The target is a four helix bundle protein from Chitinophagaceae.

Target sequence: MRDFKKLLVWQKGIDLFIYTDKLVRKLPVAERYETCSQLRRAALSIPSNIAEGSAYHSQAQYRIYLERSLGSAFETETVLIAIDKSYPDSYAHEIAYCTSLVLEIQKMLMAFLVKLK

Starting binder sequence: MDDDESDSELVKRQQSLSEEDQDKVRKLFSNYMKAKNRVKSNPDEVERLQDRFTADVERVLDEAQ

Folding the sequences together gives this model.
Amino acid sequence: MRDFKKLLVWQKGIDLFIYTDKLVRKLPVAERYETCSQLRRAALSIPSNIAEGSAYHSQAQYRIYLERSLGSAFETETVLIAIDKSYPDSYAHEIAYCTSLVLEIQKMLMAFLVKLK
Amino acid sequence: MDDDESDSELVKRQQSLSEEDQDKVRKLFSNYMKAKNRVKSNPDEVERLQDRFTADVERVLDEAQ
């Protein structure tokens, strides 16, 4: 069983969640309720799936959870793009930072998945 | 066997991809997950899809150089 807290990708996933939560708090509440909820869920799912997958000895099960985590990372990026298109220039710094983190996480998870096989 | 989750060579190769090639990799994963969902509990088909996905990602990385 792996210690997921030592995984850099998990640590970056926690950081991403913290910063997406900060971004959500700045969005207009009434207009972005569904988007805000989706962003928070997708971002939290990244480290949650890594942690859950780390409980398995089976590489096949671990892979399933890493795949779910990568899917959540792409969902997070997609919601960030939607926010940026809906509010051009309004949250540029917050979106750029969250985007940088999630893109790095995607590359780390992709590398992980390629090596598992 | 290196237990480093990141495999810094593969991460660096992806970091050097153009935005277009990064989109290709995203689409490969999305299509792989959709195809895997359609075959559901057929383990031979799941393994075939996994192998194809891995090979396709490596091809994008190789062609980007």
């Amino acid at each position: 069983m792996r210690d997921f807290k030592k995984l850099l990708v998990w640590q970056k996933g926690i950081d991403l969640f913290i910063y997406t939560d900060k971004l959500v708090r700045k969005l207009p509440v009434a207009e972005r309720y569904e988007t805000c909820s989706q962003l928070r869920r997708a971002a939290l799912s990244i480290p949650s799936n890594i942690a859950e997958g780390s409980a398995y000895h089976s590489q096949a099960q671990y892979r399933i959870y890493l795949e779910r985590s990568l899917g959540s990372a792409f969902e997070t990026e997609t919601v960030l793009i939607a926010i940026d298109k809906s509010y051009p220039d309004s949250y540029a710094h917050e979106i750029a930072y969250c985007t940088s983190l999630v893109l790095e996480i995607q590359k780390m998870l992709m590398a992980f998945l390629v090596k598992l096989k | 066997m290196d237990d480093d989750e990141s495999d810094s060579e593969l991460v660096k190769r992806q970091q050097s991809l153009s935005e277009e090639d990064q989109d290709k990799v995203r689409k490969l994963f999305s299509n792989y997950m959709k195809a895997k969902n359609r075959v559901k509990s057929n383990p031979d088909e799941v393994e075939r899809l996994q192998d194809r996905f891995t090979a396709d990602v490596e091809r994008v990385l190789d062609e980007a150089q």

All structures and outcomes here are computational predictions of the interface, not measurements.

Binder Val11 rests on target Lys107 and Met108, Gln22 grazes target Lys107, and Arg26 lies against target Phe74 while pairing with Glu77. Is predicted binding enhanced by changing valine 11 to arginine, glutamine 22 to histidine and arginine 26 to proline?

Result: No, diminished, so the starting design remains the reference. The variant has no reliable placement on the target. Proline cannot form the salt bridge and may distort the binder's second helix, though any of the substitutions could contribute.

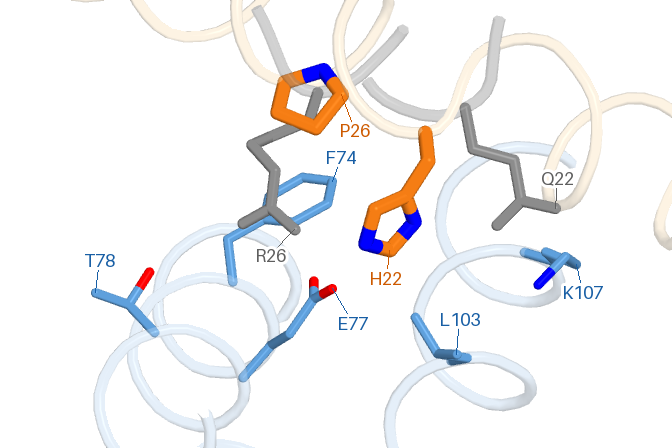
Arginine 26 to proline and glutamine 22 to histidine, overlaid on the reference near target Phe74, Glu77 and Lys107, with old side chains gray, new ones orange and target residues blue. Dashes in these pictures mark polar contacts in a single prediction; the text counts only contacts that most of the models share.

Phe29, in the binder's second helix, sits against target Glu67, Leu70, Gly71 and Phe74. What is the predicted verdict on phenylalanine 29 to methionine: tighter, looser or the same binding?

Result: Far looser, with no dependable bound structure. Methionine is also hydrophobic, so this patch probably needs the ring's broad, rigid shape.

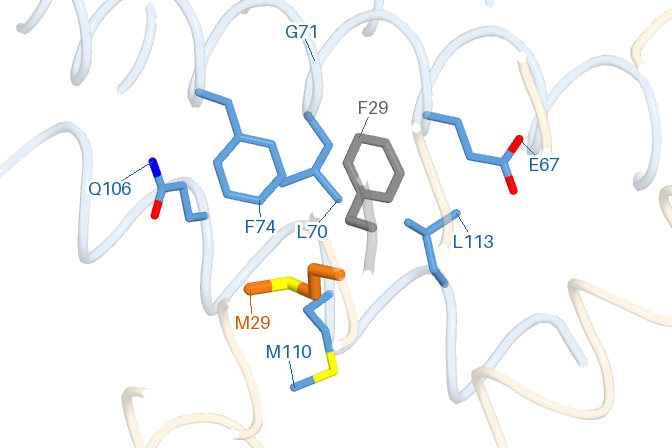
Phenylalanine 29 to methionine, beside target Glu67, Leu70, Gly71 and Phe74.

Binder Leu10 touches target Ala111 and Val114. Binder Gln14 and Val25 meet target Met110, and Gln14 also hydrogen-bonds to the target's Lys107 backbone. Is a variant with leucine 10 to alanine, glutamine 14 to glutamate and valine 25 to isoleucine predicted to bind worse?

Result: Yes, much worse, and its contacts are uncertain. Shrinking the leucine or putting a charge against nonpolar surface could be responsible.

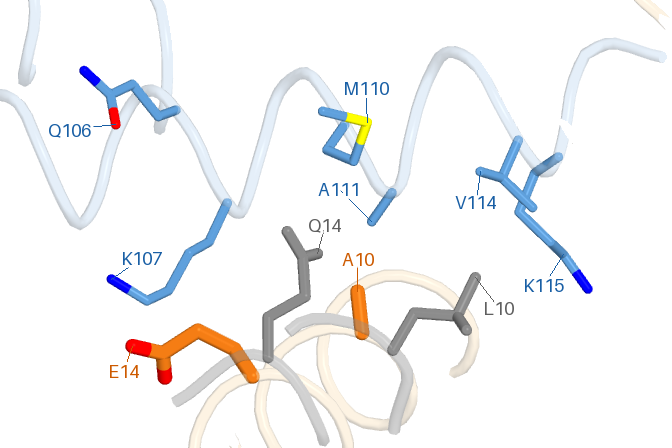
Glutamine 14 to glutamate and leucine 10 to alanine, overlaid on the reference near target Lys107, Met110 and Val114.

Binder Met1 has no lasting contact, Asp7 brushes target Ala111 and Lys115, and Lys36 forms a salt bridge with target Glu67. Are methionine 1 to threonine, aspartate 7 to glutamate and lysine 36 to arginine expected to increase affinity?

Result: No; a large decrease is expected. Every charge is preserved, and no trustworthy complex emerges to explain the loss.

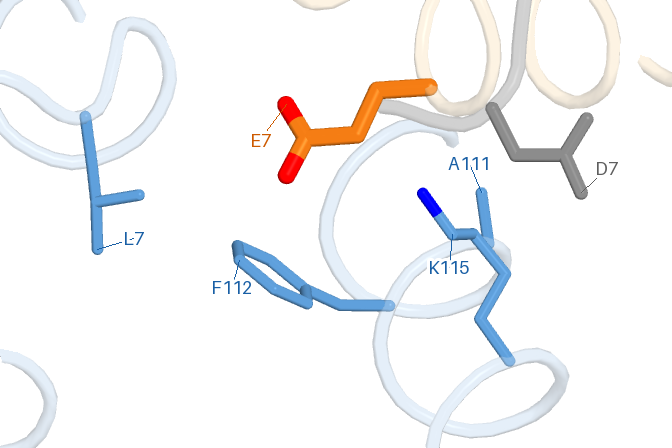
Aspartate 7 to glutamate, near target Ala111, Phe112 and Lys115.

Binder Arg26 spans target Phe74 and Glu77. Before anyone orders arginine 26 to phenylalanine, is it predicted to hurt binding?

Result: Yes, predicted binding suffers badly, and the binder cannot be placed with confidence. Losing the positive partner for target Glu77 is a likely cause.

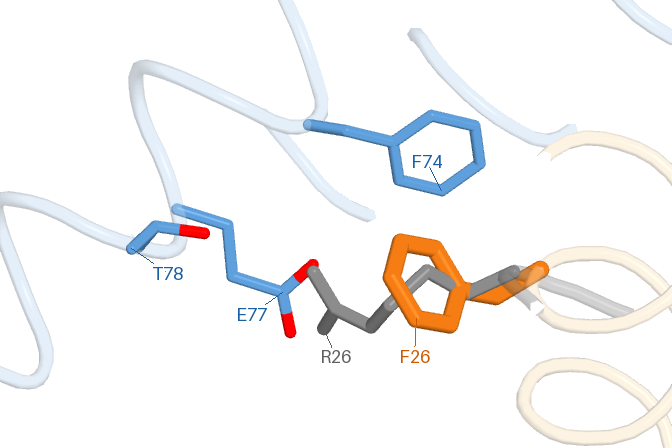
Arginine 26 to phenylalanine, by target Phe74, Glu77 and Thr78.

Binder Glu5 touches target Leu8, Arg26 pairs with target Glu77, and Tyr32 hydrogen-bonds to target Glu67. Do glutamate 5 to arginine, arginine 26 to leucine and tyrosine 32 to leucine hurt modelled binding?

Result: Yes, severely, leaving the bound arrangement uncertain. Neither leucine can supply the polar interaction it replaces, which may explain the combined loss.

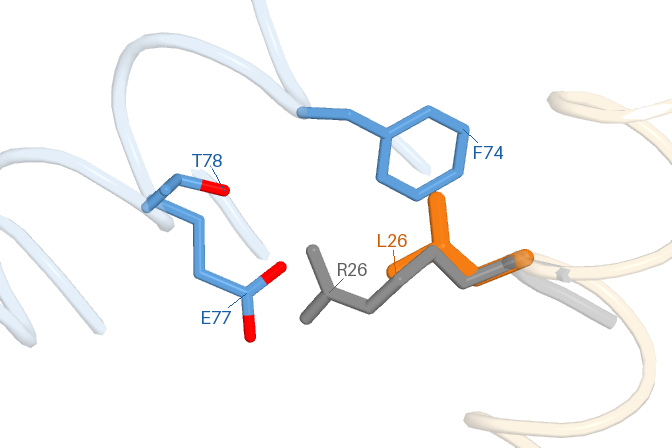
Arginine 26 to leucine, overlaid on the reference near target Phe74 and Glu77.

Gln14, in the binder's first helix, lies against target Lys107 and Met110 and hydrogen-bonds to the former's backbone. Is predicted binding enhanced by glutamine 14 to methionine?

Result: Yes, enhanced, and this variant becomes the reference. Met14 gives up the hydrogen bond and nestles against target Met110 and Ala111. Binder Phe29 also reaches target Met110, while Val11 leaves target Lys107. This nonpolar patch apparently values a hydrophobic partner above the hydrogen bond.

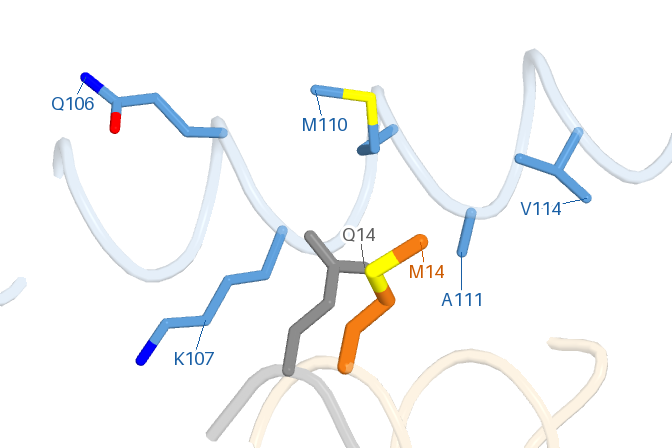
Glutamine 14 to methionine, beside target Lys107, Met110 and Ala111.

Binder Leu10 now touches target Ala111, Val114 and Lys115, Gln50 meets target Arg63, and Val57 meets target Val114. Is predicted binding tighter, looser or the same with leucine 10 to arginine, glutamine 50 to isoleucine and valine 57 to isoleucine?

Result: Much looser. Ile50 adds target Lys117, Ile57 adds target Met110, and binder Asp7 pairs with target Lys115, which Arg10 leaves. These contacts do not readily explain the drop, though arginine's charge may suit its nonpolar neighbors poorly.

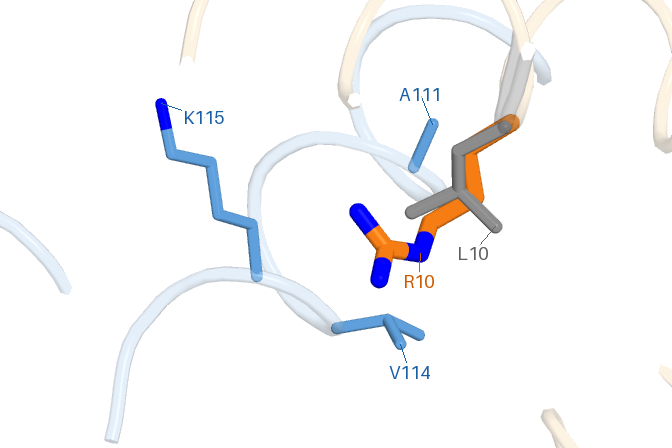
Leucine 10 to arginine, near target Ala111, Val114 and Lys115.

Binder Arg26 touches target Phe74 and now hydrogen-bonds to target Gln106. Binder Phe29 covers target Glu67, Leu70, Phe74, Met110 and Leu113, and Phe53 meets target Met110. Is a variant with arginine 26 to phenylalanine, phenylalanine 29 to serine and phenylalanine 53 to leucine predicted to bind worse?

Result: Yes, far worse, with no convincing docked structure. Small, polar serine probably leaves the hydrophobic patch uncovered, although its effect is not isolated.

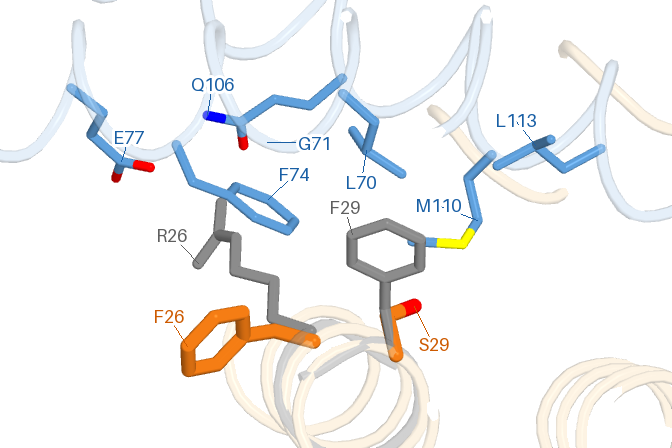
Phenylalanine 29 to serine and arginine 26 to phenylalanine, overlaid on the reference near target Leu70, Phe74 and Met110.

With Met14 in place, binder Arg26 contacts target Phe74 and Gln106. Is arginine 26 to phenylalanine alone expected to increase affinity in this setting?

Result: No; a decrease is expected. Phe26 still touches target Phe74 but loses the hydrogen bond to Gln106, suggesting that this position needs a polar tip as well as packing.

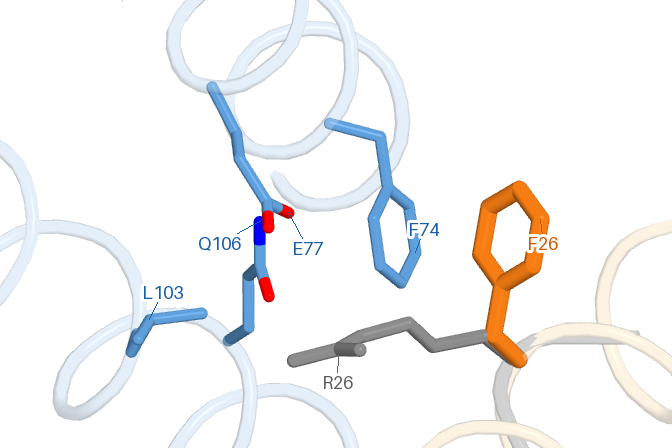
Arginine 26 to phenylalanine, near target Phe74, Glu77 and Gln106.

Binder Asp7 skims target Lys115, Leu10 rests on target Ala111, Val114 and Lys115, and Gln15 touches target Lys107. Would a variant ordered with aspartate 7 to glutamate, leucine 10 to phenylalanine and glutamine 15 to leucine be expected to lose affinity?

Result: Yes, predicted binding suffers greatly. Glu7 grazes target Phe112, Phe10 keeps the same neighbors, and Leu15 adds target Glu104 and a backbone hydrogen bond to Lys107. Binder Gln22 hydrogen-bonds to target Gln106, but Phe53 loses target Met110. That loss may matter, though the contacts give no clear explanation.

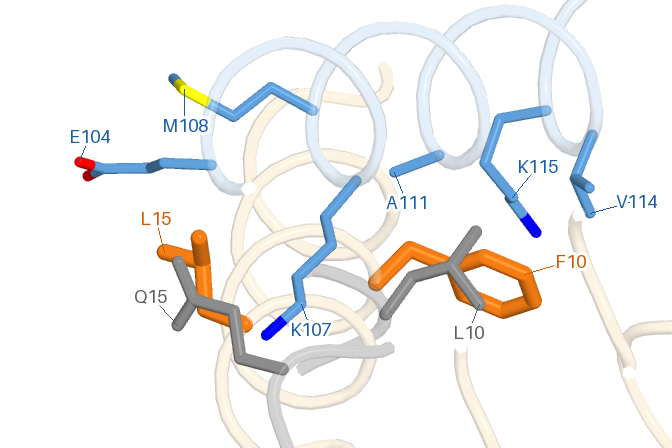
Leucine 10 to phenylalanine and glutamine 15 to leucine, along target Glu104, Lys107, Ala111 and Val114.

Binder Gln15 meets target Lys107, Arg26 meets target Phe74 and Gln106, and Gln50 meets target Arg63. Do glutamine 15 to methionine, arginine 26 to lysine and glutamine 50 to phenylalanine hurt predicted binding?

Result: No, together they help, and all enter the reference. Met15 adds target Glu104 and Met108, Lys26 adds a salt bridge to target Glu77, and Phe50 adds target Leu113 and Lys117. Binder Glu47 also pairs with target Arg63. Broader packing and charge pairing plausibly share the credit.

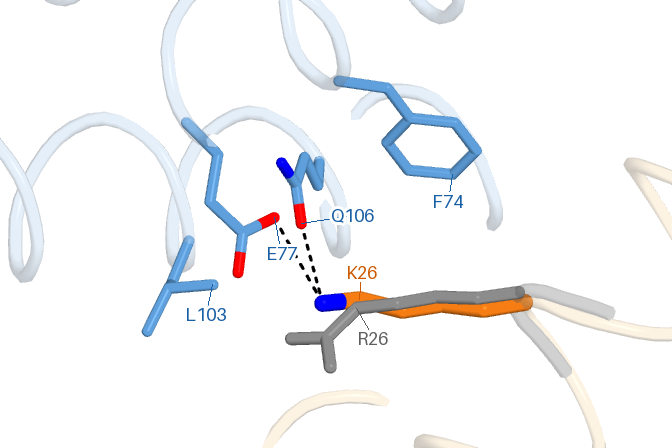
Arginine 26 to lysine, beside target Phe74, Glu77 and Gln106.

Glu58, in the binder's third helix, touches target Val114 and forms a salt bridge with target Lys117. Is computed binding enhanced by glutamate 58 to lysine?

Result: No, essentially unaltered, so the reference keeps Glu58. Lys58 makes no persistent contact, while binder Ser6 picks up target Lys115. The salt bridge seems dispensable.

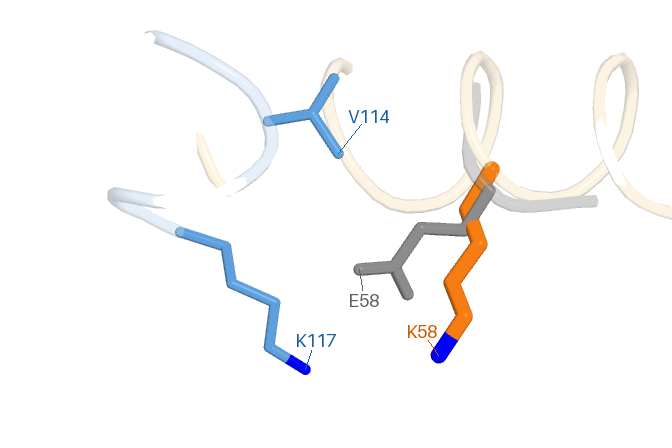
Glutamate 58 to lysine, near target Val114 and Lys117.

Binder Phe29 covers the patch around target Leu70 and Phe74, Glu47 pairs with target Arg63, and Phe53 touches target Met110. What is the predicted verdict on phenylalanine 29 to isoleucine, glutamate 47 to isoleucine and phenylalanine 53 to threonine: tighter, looser or the same?

Result: Far looser, and the new contacts cannot be assigned. Removing the aromatic rings and a charge pair together probably strips away too much of the interface.

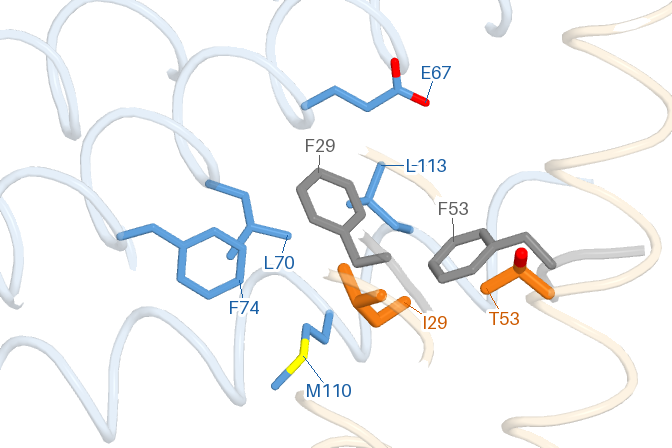
Phenylalanine 29 to isoleucine and phenylalanine 53 to threonine, near target Leu70, Phe74 and Met110.

Binder Phe29 and Phe53 share target Met110, while Lys36 pairs with target Glu67. Is a variant with phenylalanine 29 to isoleucine, lysine 36 to arginine and phenylalanine 53 to tyrosine predicted to bind worse?

Result: Yes, much worse, without a reliable binding geometry. Losing Phe29 is a plausible cause, since every variant lacking it fares badly, but the other substitutions may contribute.

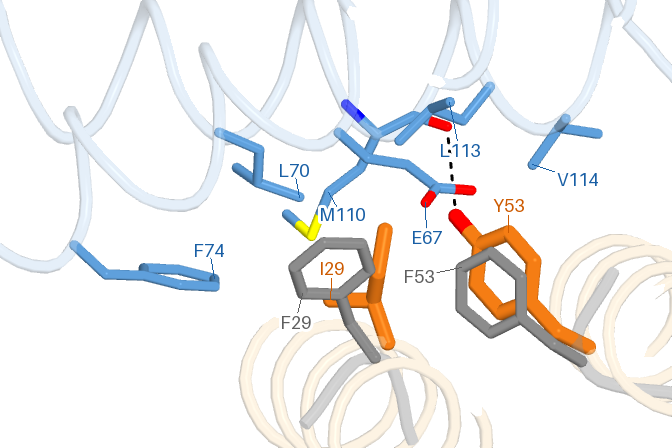
Phenylalanine 29 to isoleucine and phenylalanine 53 to tyrosine, near target Leu70, Met110 and Leu113.

Gln22, in the binder's second helix, rests on target Lys107. Is glutamine 22 to phenylalanine expected to increase affinity?

Result: Yes, an increase is expected, and the substitution is kept. Phe22 lies across target Leu103, Gln106, Lys107 and Met110, probably burying surface that glutamine leaves exposed. Binder Met15 and Leu17 gain backbone hydrogen bonds to target Lys107. Meanwhile binder Val11 trades target Met108 for Phe112, Lys26 loses its bond to target Gln106, and Phe50 leaves target Leu113.

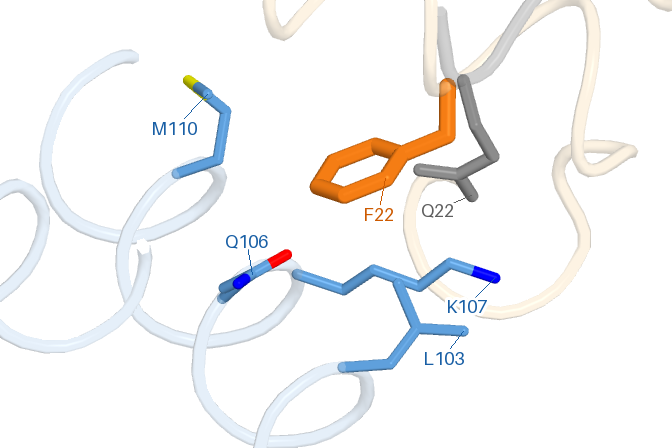
Glutamine 22 to phenylalanine, beside target Leu103, Gln106, Lys107 and Met110.

This variant, carrying Met14, Met15, Phe22, Lys26 and Phe50, is the best overall. Its interface is confidently modelled, and it is predicted to bind far better than the starting design.

Final binder sequence: MDDDESDSELVKRMMSLSEEDFDKVKKLFSNYMKAKNRVKSNPDEVERLFDRFTADVERVLDEAQ

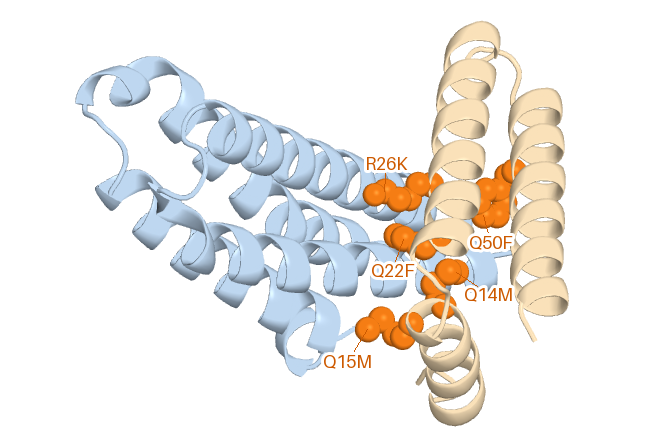
The final complex, with the target pale blue, the binder pale orange and side chains that differ from the start as orange spheres.

The predictions favor hydrophobic coverage of target Met110 and its surroundings. Single substitutions support phenylalanine at binder position 29, against target Leu70 and Phe74; methionine at 14, against target Met110 and Ala111; and phenylalanine at 22, reaching target Leu103. They also favor a long, positive side chain at binder position 26, near target Glu77 and Gln106. Evidence for binder Met15 and Phe50, and for keeping Leu10, Phe53 and the Tyr32 and Lys36 contacts with target Glu67, comes only from combined substitutions. The salt bridge from binder position 58 appears optional. The clearest things to avoid are removing the ring at binder position 29 and making position 26 nonpolar.